Notes on designing a binder against 3,4-dihydroxy-2-butanone-4-phosphate synthase

The target is 3,4-dihydroxy-2-butanone-4-phosphate synthase, from bacteria.

Target sequence: MEEIIKALRNNEIIIVTDDEDRENEADMVCAGENVTGEMINIMAKYARGLICTPIGKNIAKQFDLDMMVQNNTDNHETAFTVSIDHVNTETGISAFERAETIRALADNNTKASDFRRPGHVFPLIAKDKGVLVREGHTEATVDLMRISNLKEIGLCCEIMADDG

Starting binder sequence: RREQIEGLRREGNSIVILELDLPRRIEANPEAREVYERSRREGASPEEIAERLAPFLPALLRVHRFRP

The two are predicted to dock like this:
Amino acid sequence: MEEIIKALRNNEIIIVTDDEDRENEADMVCAGENVTGEMINIMAKYARGLICTPIGKNIAKQFDLDMMVQNNTDNHETAFTVSIDHVNTETGISAFERAETIRALADNNTKASDFRRPGHVFPLIAKDKGVLVREGHTEATVDLMRISNLKEIGLCCEIMADDG
Amino acid sequence: RREQIEGLRREGNSIVILELDLPRRIEANPEAREVYERSRREGASPEEIAERLAPFLPALLRVHRFRP
Repeated sequence: MEEIIKALRNNEIIIVTDDEDRENEADMVCAGENVTGEMINIMAKYARGLICTPIGKNIAKQFDLDMMVQNNTDNHETAFTVSIDHVNTETGISAFERAETIRALADNNTKASDFRRPGHVFPLIAKDKGVLVREGHTEATVDLMRISNLKEIGLCCEIMADDG
Repeated sequence: RREQIEGLRREGNSIVILELDLPRRIEANPEAREVYERSRREGASPEEIAERLAPFLPALLRVHRFRP
């Protein structure tokens, strides 16, 4: 566990998997608090999945990040919110712009009005009681931030297999 | 997937892997197993069980290094 905490606090990317079996899902995971465009480029290059931003419930509330799906729970899939870009970005899609948007979620001076909606960063709301209530990579990411004494903002990206 | 992880190593990451298999990890931890089983007998909700198990969570997450 200390190795994971050290890696996350040093802005390294870790691997989260469901099992040692190669057929199970694996995600690249890192902290959002000090994320850089270089970290995002590495995830895009090697994982190739959709880069999402797991967040704690209090951060979602602070920035008025509502779930995309209204009304009912539907199938307890992933809890996407509206997507966002920070107002200081131009297109919002470059790795450096996405890193700026994500870091803004961790900045105490940021206001909800500082985000355009929709955008190119895809927050996911983790269950408040974490991975012990719902064993998902979204909850695992936020619990790892908590254990590491980091703000409850992470990045995750599924590691996609090569299409042969 | 091994090639993609090795790519992370080339970028300077000290590849650390966390495995999620909480049912197996709870079963293998005598203290956590006892808390889980007692809570189930008492009819505790999933949220209450999670709260009681939270102190064990760092021990329930298996960590190892990527082998080259």

Nothing described here was made or tested in a laboratory: the structures are computed models, and every effect on binding is a prediction.

In the first round, p.Leu18Lys and p.Arg65Met went in together; binding outlook: likely negative, by a large predicted margin. The running best stayed as it was. Leu18, in the binder's first strand, had packed on target Ile4, Val16 and Leu144, while Arg65, in the second strand, had formed a salt bridge with target Glu3. The mutant could not be placed on the target with any confidence, so its new contacts are unknown. A charged lysine probably suited that greasy pocket poorly, but the lost salt bridge may have mattered too.

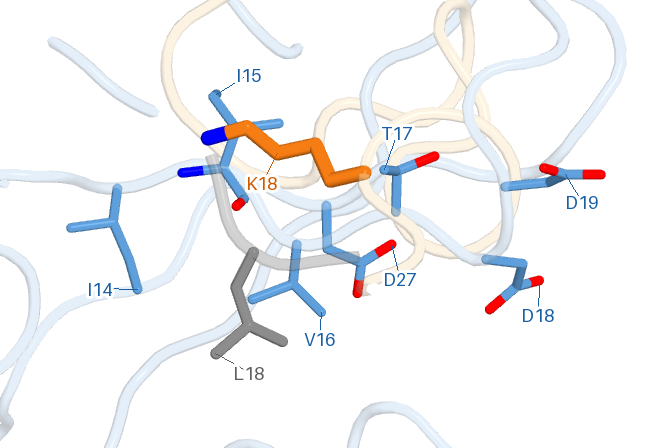
p.Leu18Lys laid onto the earlier design's pose, with the old side chain gray, the new one orange and target residues, including Ile15, Val16 and Thr17, blue. Throughout, dashed lines are the polar contacts of just the one model drawn; the text counts only contacts that most of the models share.

The way I see it, p.Glu19Thr was a gain for binding, at least as predicted, and it became the running best. Glu19, in the first strand, had only grazed target Thr17, Asp19 and Glu20; Thr19 packed on Asp19. Elsewhere, binder Asn13 now packed on target Ile13, though Arg1 lost its hydrogen bond to the backbone of target Arg22. The likely benefit was removing a negative charge from an acidic patch.

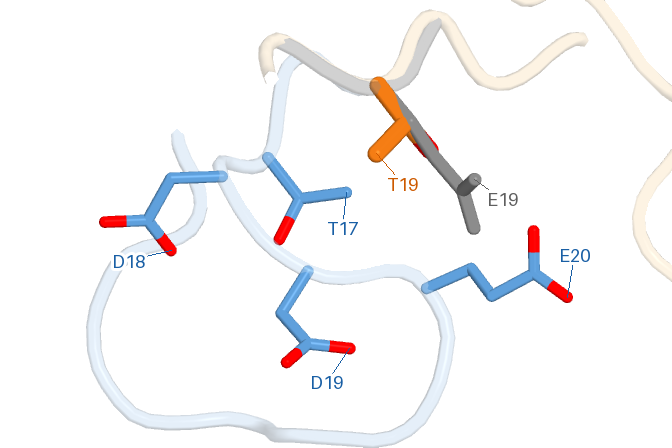
p.Glu19Thr beside target Thr17, Asp18, Asp19 and Glu20.

Next, p.Asn13Val and p.Pro23Asp, binder against the target: a predicted regression from the running best, so neither was kept. The side chain of Asn13, in a loop, had hydrogen-bonded to the backbone of target Ile13 and packed on that residue; Val13 kept only the packing. Pro23, at the start of the second helix, had lightly touched target Glu135, and Asp23 made no steady contact. Binder Gln4 also lost hydrogen bonds to the backbone of target Tyr46 and Met160. Valine's inability to replace asparagine's hydrogen bond may have contributed, but the round did not separate the two mutations.

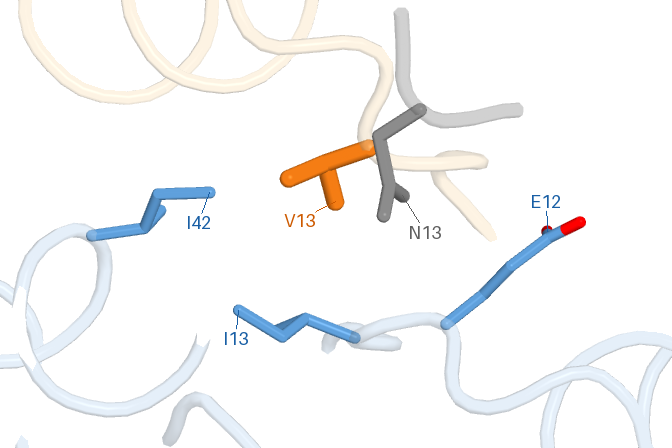
p.Asn13Val near target Glu12, Ile13 and Ile42.

Introducing p.Glu11Asp and p.Leu61Ala into the binder lowered its predicted affinity for the target, and by a lot; the running best stood. Glu11, in the first helix, had hydrogen-bonded to target Tyr46 and packed on it and Ile42, despite sitting near like-charged Glu38. Leu61, in a loop, had packed on target Met1. No trustworthy placement came out for the mutant. Both replacements are shorter, so lost reach is a fair guess, with the blame undivided.

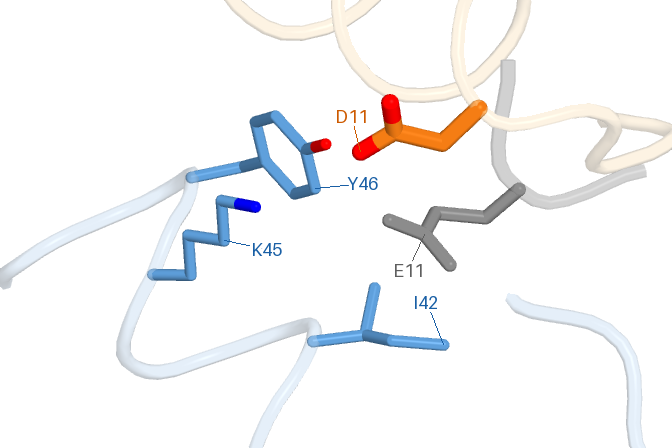
p.Glu11Asp laid onto the earlier design's pose, near target Ile42, Lys45 and Tyr46.

Relative to the running best, p.Thr19Asn was predicted to weaken the association with the target greatly, and Thr19 was retained. Locally, Asn19 looked busier than threonine: it hydrogen-bonded to target Thr17 and packed on Asp19 and Glu20. Binder Arg24 and Arg25 also gained salt bridges with target Asp21 and Glu20. Against that, the backbone of binder Asp21 lost its hydrogen bond to target Glu135, and Leu22 stopped packing on Leu132. These contacts do not clearly explain so large a drop, and they show that being uncharged is not enough at position 19.

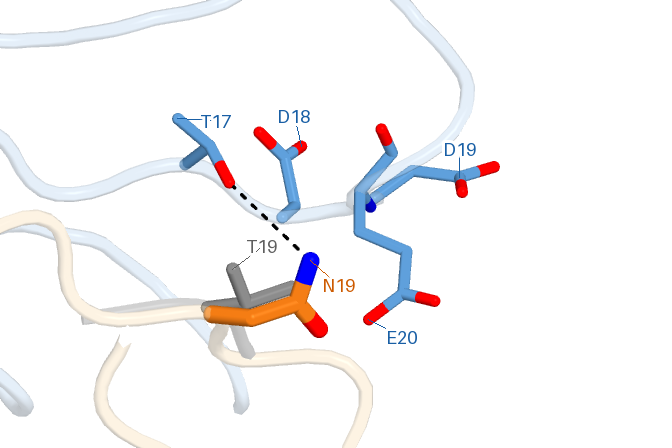
p.Thr19Asn beside target Thr17, Asp18, Asp19 and Glu20.

Scoring p.Glu47Gln suggested essentially unchanged binding to the target, and the running best was left alone. Residue 47 lies in the fourth helix, where the glutamate packed on target Lys129 and the glutamine did the same. The charge was perhaps dispensable because nearby Glu51 already formed a salt bridge with that lysine.

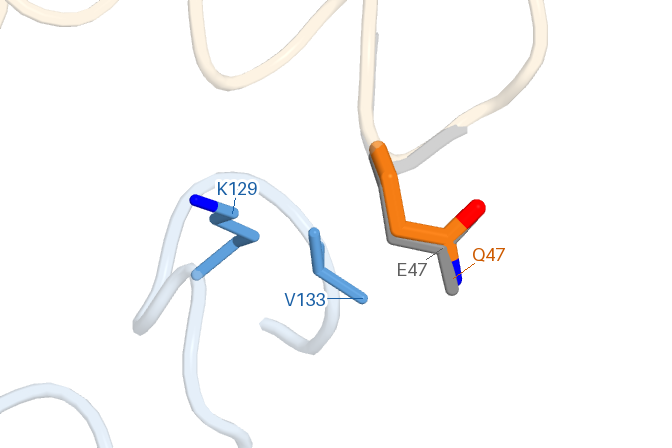
p.Glu47Gln near target Lys129 and Val133.

p.Pro46Ala, binding outlook: likely neutral, and it was not adopted. One position earlier in the same helix, both proline and alanine only brushed target Val133. Binder Thr19 and Arg62 began packing on target Glu20, with no predicted benefit overall. A side chain that touches so little probably has little to lose.

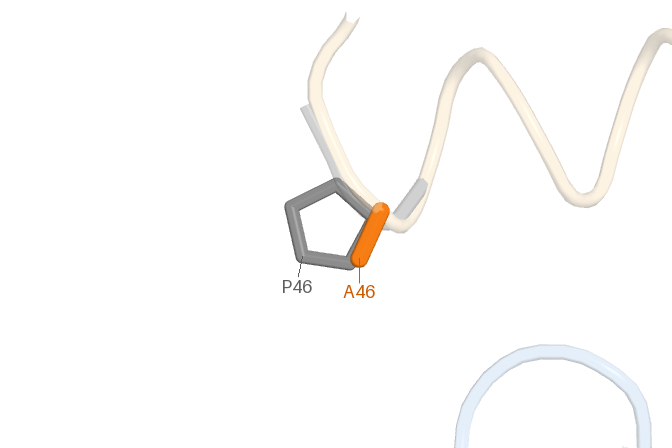
p.Pro46Ala, with no target residue close enough to be drawn.

The way I see it, p.Glu11Lys with p.Ile15Arg was a loss for binding, and a large one by prediction; the running best held. Lys11 kept only a slight contact with target Tyr46, where Glu11 had made a hydrogen bond. In the loop before the first strand, Ile15 had lightly touched target Ile15, and Arg15 lightly touched Glu12 and Ile13. Binder Asn13 also lost its packing on target Ile13, and Ser14 its side-chain hydrogen bond to Glu12. Losing the glutamate's bond to Tyr46 may be part of the cost, though Arg15 could share it.

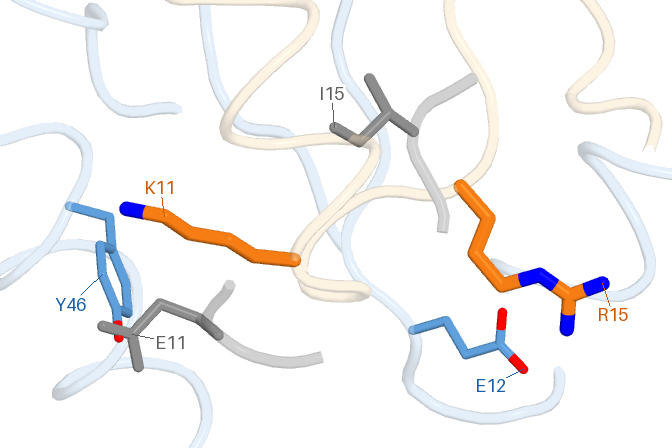
p.Glu11Lys and p.Ile15Arg, with the old binder laid onto the new pose, near target Glu12 and Tyr46.

Then came p.Glu47Thr and p.Val63Pro, binder against the target: a large predicted regression from the running best, and both were dropped. Thr47 still packed on target Lys129. Val63, in the second strand, had packed on target Met1 and Ile4; Pro63 kept only Ile4. Binder Asn13 and Thr19 picked up packing on Glu12 and Glu20 without compensating. Proline generally fits poorly within a strand, which makes it the likelier culprit, but neither mutation was tried alone.

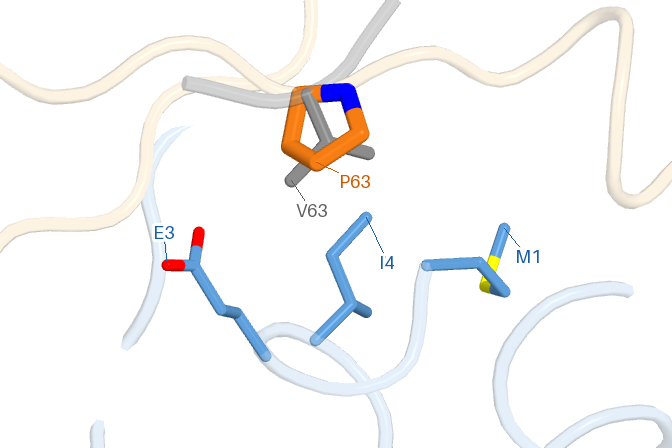
p.Val63Pro near target Met1, Glu3 and Ile4.

Introducing p.Arg2Asn into the binder kept its predicted affinity for the target about the same, and arginine stayed. This position, in the first helix, had no steady contact with the target before or after. Its side chain probably does little at the interface.

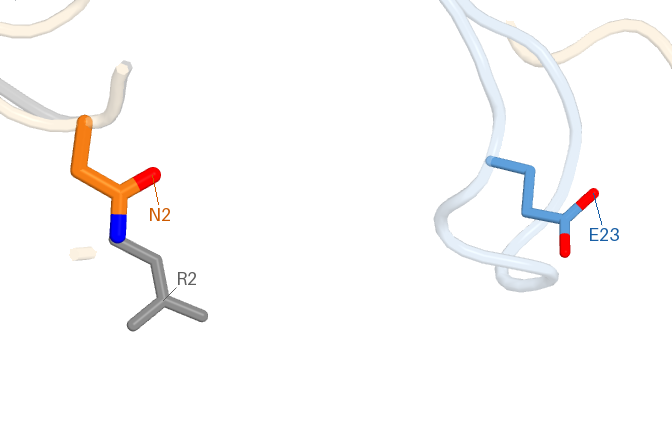
p.Arg2Asn, with target Glu23 drawn.

Relative to the running best, p.Ser14Tyr and p.Glu47Phe together were predicted to weaken the association with the target severely, and the design did not change. Ser14, in the loop before the first strand, had hydrogen-bonded to target Glu12 through both its backbone and its side chain, and Glu47 had packed on Lys129. The mutant had no reliable modelled position. A bulky tyrosine may not fit where a small serine sat, though Phe47 cannot be cleared.

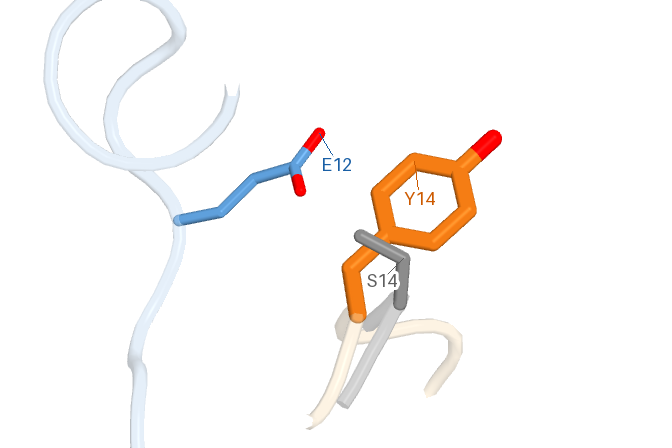
p.Ser14Tyr near target Glu12.

Scoring p.Leu20Tyr with p.Glu47Asp suggested poorer binding to the target, so Leu20 and Glu47 remained. Leu20, in the first strand, had packed on target Val16, Glu135 and Ala140. Tyr20 touched more, including Val131 and His137, and its side chain hydrogen-bonded to the backbone of His137. Asp47 still packed on Lys129. Binder Asp21, however, lost its backbone hydrogen bond to target Glu135, and Asn13 its packing on Ile13. The contacts do not settle why the prediction worsened; a richer list is not always a better interface.

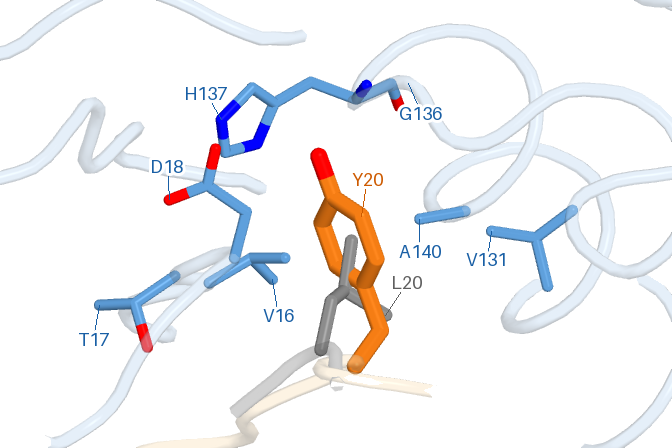
p.Leu20Tyr among target residues including Val16, Val131, His137 and Ala140.

p.Asn13Phe and p.Leu22Ile, binding outlook: likely negative, with a large predicted loss, and the running best was unchanged. Phe13 gave up asparagine's hydrogen bond and packing at target Ile13 and packed on Ile42 instead. Ile22, in the second helix, kept leucine's packing on target Val131, Leu132 and Glu135, and its backbone hydrogen bond to Glu135. Binder Leu8 also stopped packing on Ile13. The bulky, nonpolar phenylalanine is the natural suspect, but the pair was tested only together.

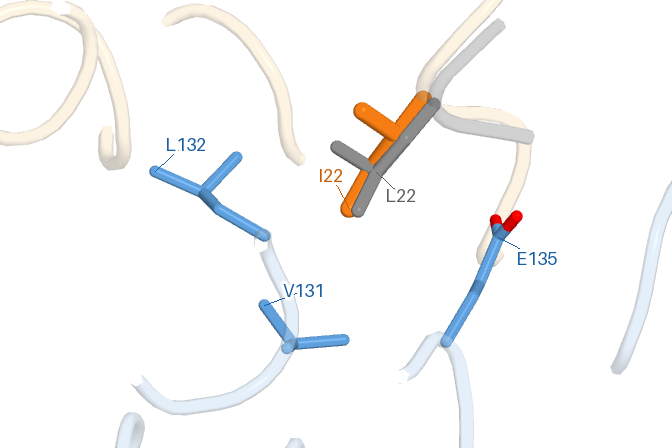
p.Leu22Ile near target Val131, Leu132 and Glu135.

The way I see it, p.Leu18Val was a gain for binding, as far as prediction goes, and it joined the running best. Val18 kept the packing on target Leu144 and the strand's backbone hydrogen bonds with Ile15 and Thr17, while packing on Ile4 in place of Val16. Binder Pro58 also came to pack on Met1. A smaller side chain that is still greasy may simply fit this spot better.

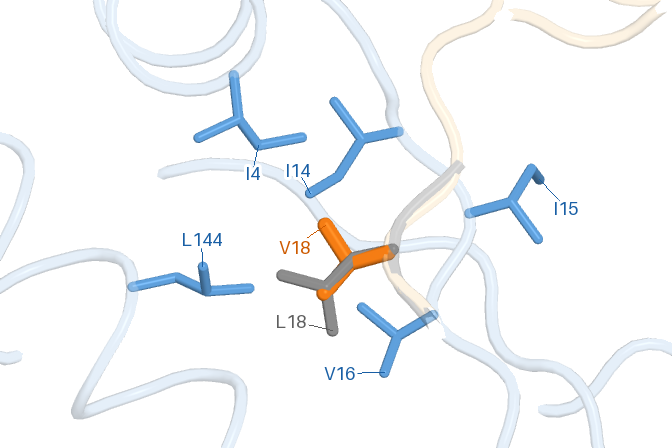
p.Leu18Val near target Ile4, Ile14, Ile15, Val16 and Leu144.

p.Arg1Ala and p.Val16Tyr followed, binder against the target: a predicted improvement on the running best, and both were carried forward. Arg1, in the opening loop, had barely met target Glu23 and Ile159; Ala1 packed on Ile159 and hydrogen-bonded through its backbone to Asn24. Val16, in the first strand, had packed on target Glu3 and Ile4. Tyr16 kept Glu3 and the backbone pairing with Ile15 but lost Ile4. Binder Ile5 now packed on Ile159, while Ser14 lost its backbone hydrogen bond to Glu12. The small alanine may let the loop settle closer, but the credit belongs to the pair.

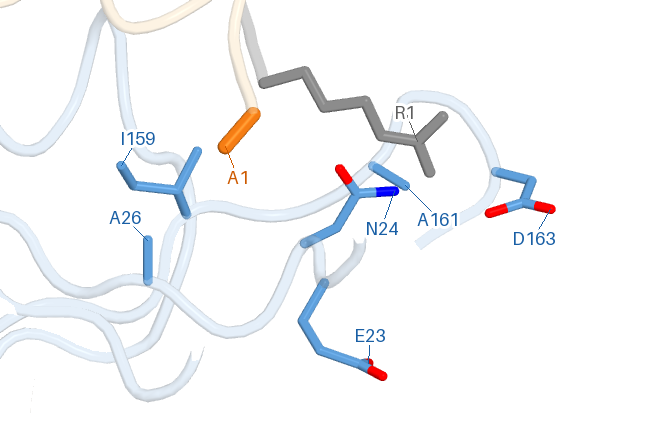
p.Arg1Ala near target Glu23, Asn24, Ala26 and Ile159.

Introducing p.Leu57His into the binder lowered its predicted affinity for the target, and leucine was kept. In the fourth helix, Leu57 had packed on target Val131, Leu132, Asp143 and Ile147. His57 packed only on Leu132 and hydrogen-bonded to Asp143. Binder Ile5 and Glu47 also lost their packing on Ile159 and Lys129. One polar bond probably did not repay the lost greasy contact.

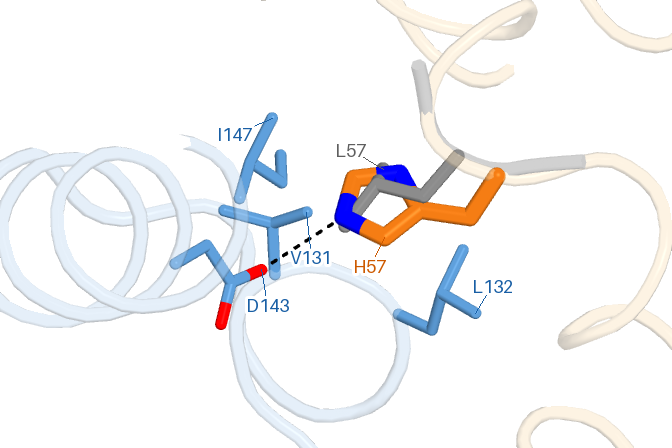
p.Leu57His near target Val131, Leu132, Asp143 and Ile147.

Relative to the running best, p.His64Lys was predicted to weaken the association with the target markedly, so histidine stayed. His64, in the second strand, had packed on and hydrogen-bonded to target Glu20, which Lys64 scarcely touched. Binder Ala1 and Ile5 also lost their packing on Ile159, though Asn13 and Ser14 gained hydrogen bonds to target Ile13 and Glu12. An opposite charge near Glu20 was apparently no substitute for the histidine's close contact.

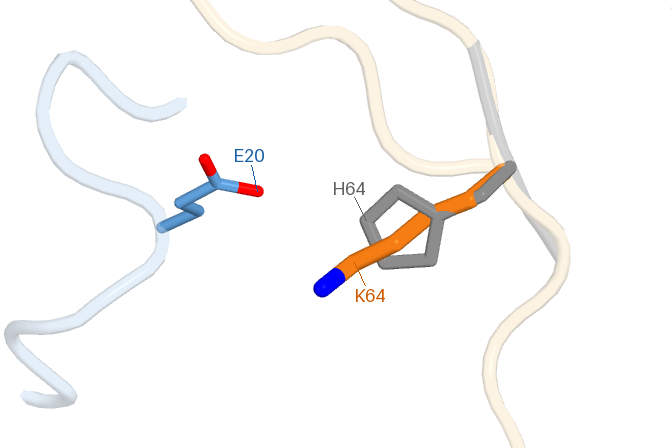
p.His64Lys near target Glu20.

The overall best was therefore the design carrying p.Arg1Ala, p.Val16Tyr, p.Leu18Val and p.Glu19Thr, predicted to bind far better than the starting binder.

Best binder sequence: AREQIEGLRREGNSIYIVTLDLPRRIEANPEAREVYERSRREGASPEEIAERLAPFLPALLRVHRFRP

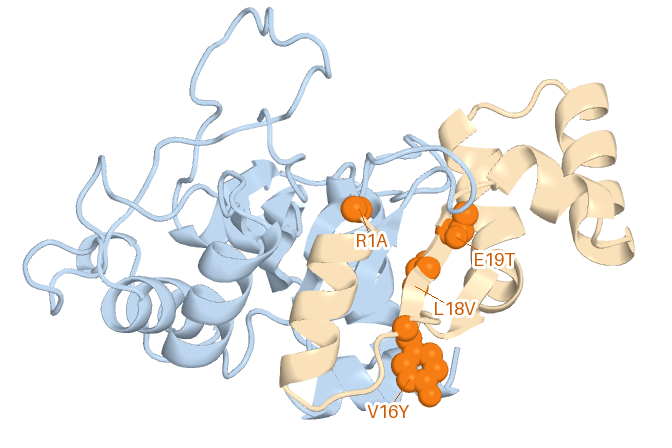
The whole complex, with the target pale blue, the binder pale orange and the side chains that differ from the start shown as orange spheres.

What the predictions favor is a first strand paired with target Ile15 and Thr17 through its backbone, carrying a modest greasy side chain at 18, where valine did better than leucine. Position 19, beside acidic Asp19 and Glu20, favored threonine over both glutamate and asparagine. Leucine at 57 should stay greasy to fill the patch around Val131, Leu132 and Ile147, and histidine at 64 should stay to hold Glu20.

Other lessons are less certain because mutations came in pairs. Alanine at 1 and tyrosine at 16 helped together. Glutamate at 11, facing Tyr46, is best left alone, since both replacements fell in losing pairs, as did both replacements of asparagine at 13. Caution also favors keeping Ser14, Leu20, Leu61 and Val63, and avoiding lysine at 18. Positions 2 and 46 tolerated the single changes tried, and 47 accepted glutamine, so these offer room to vary but little sign of gain.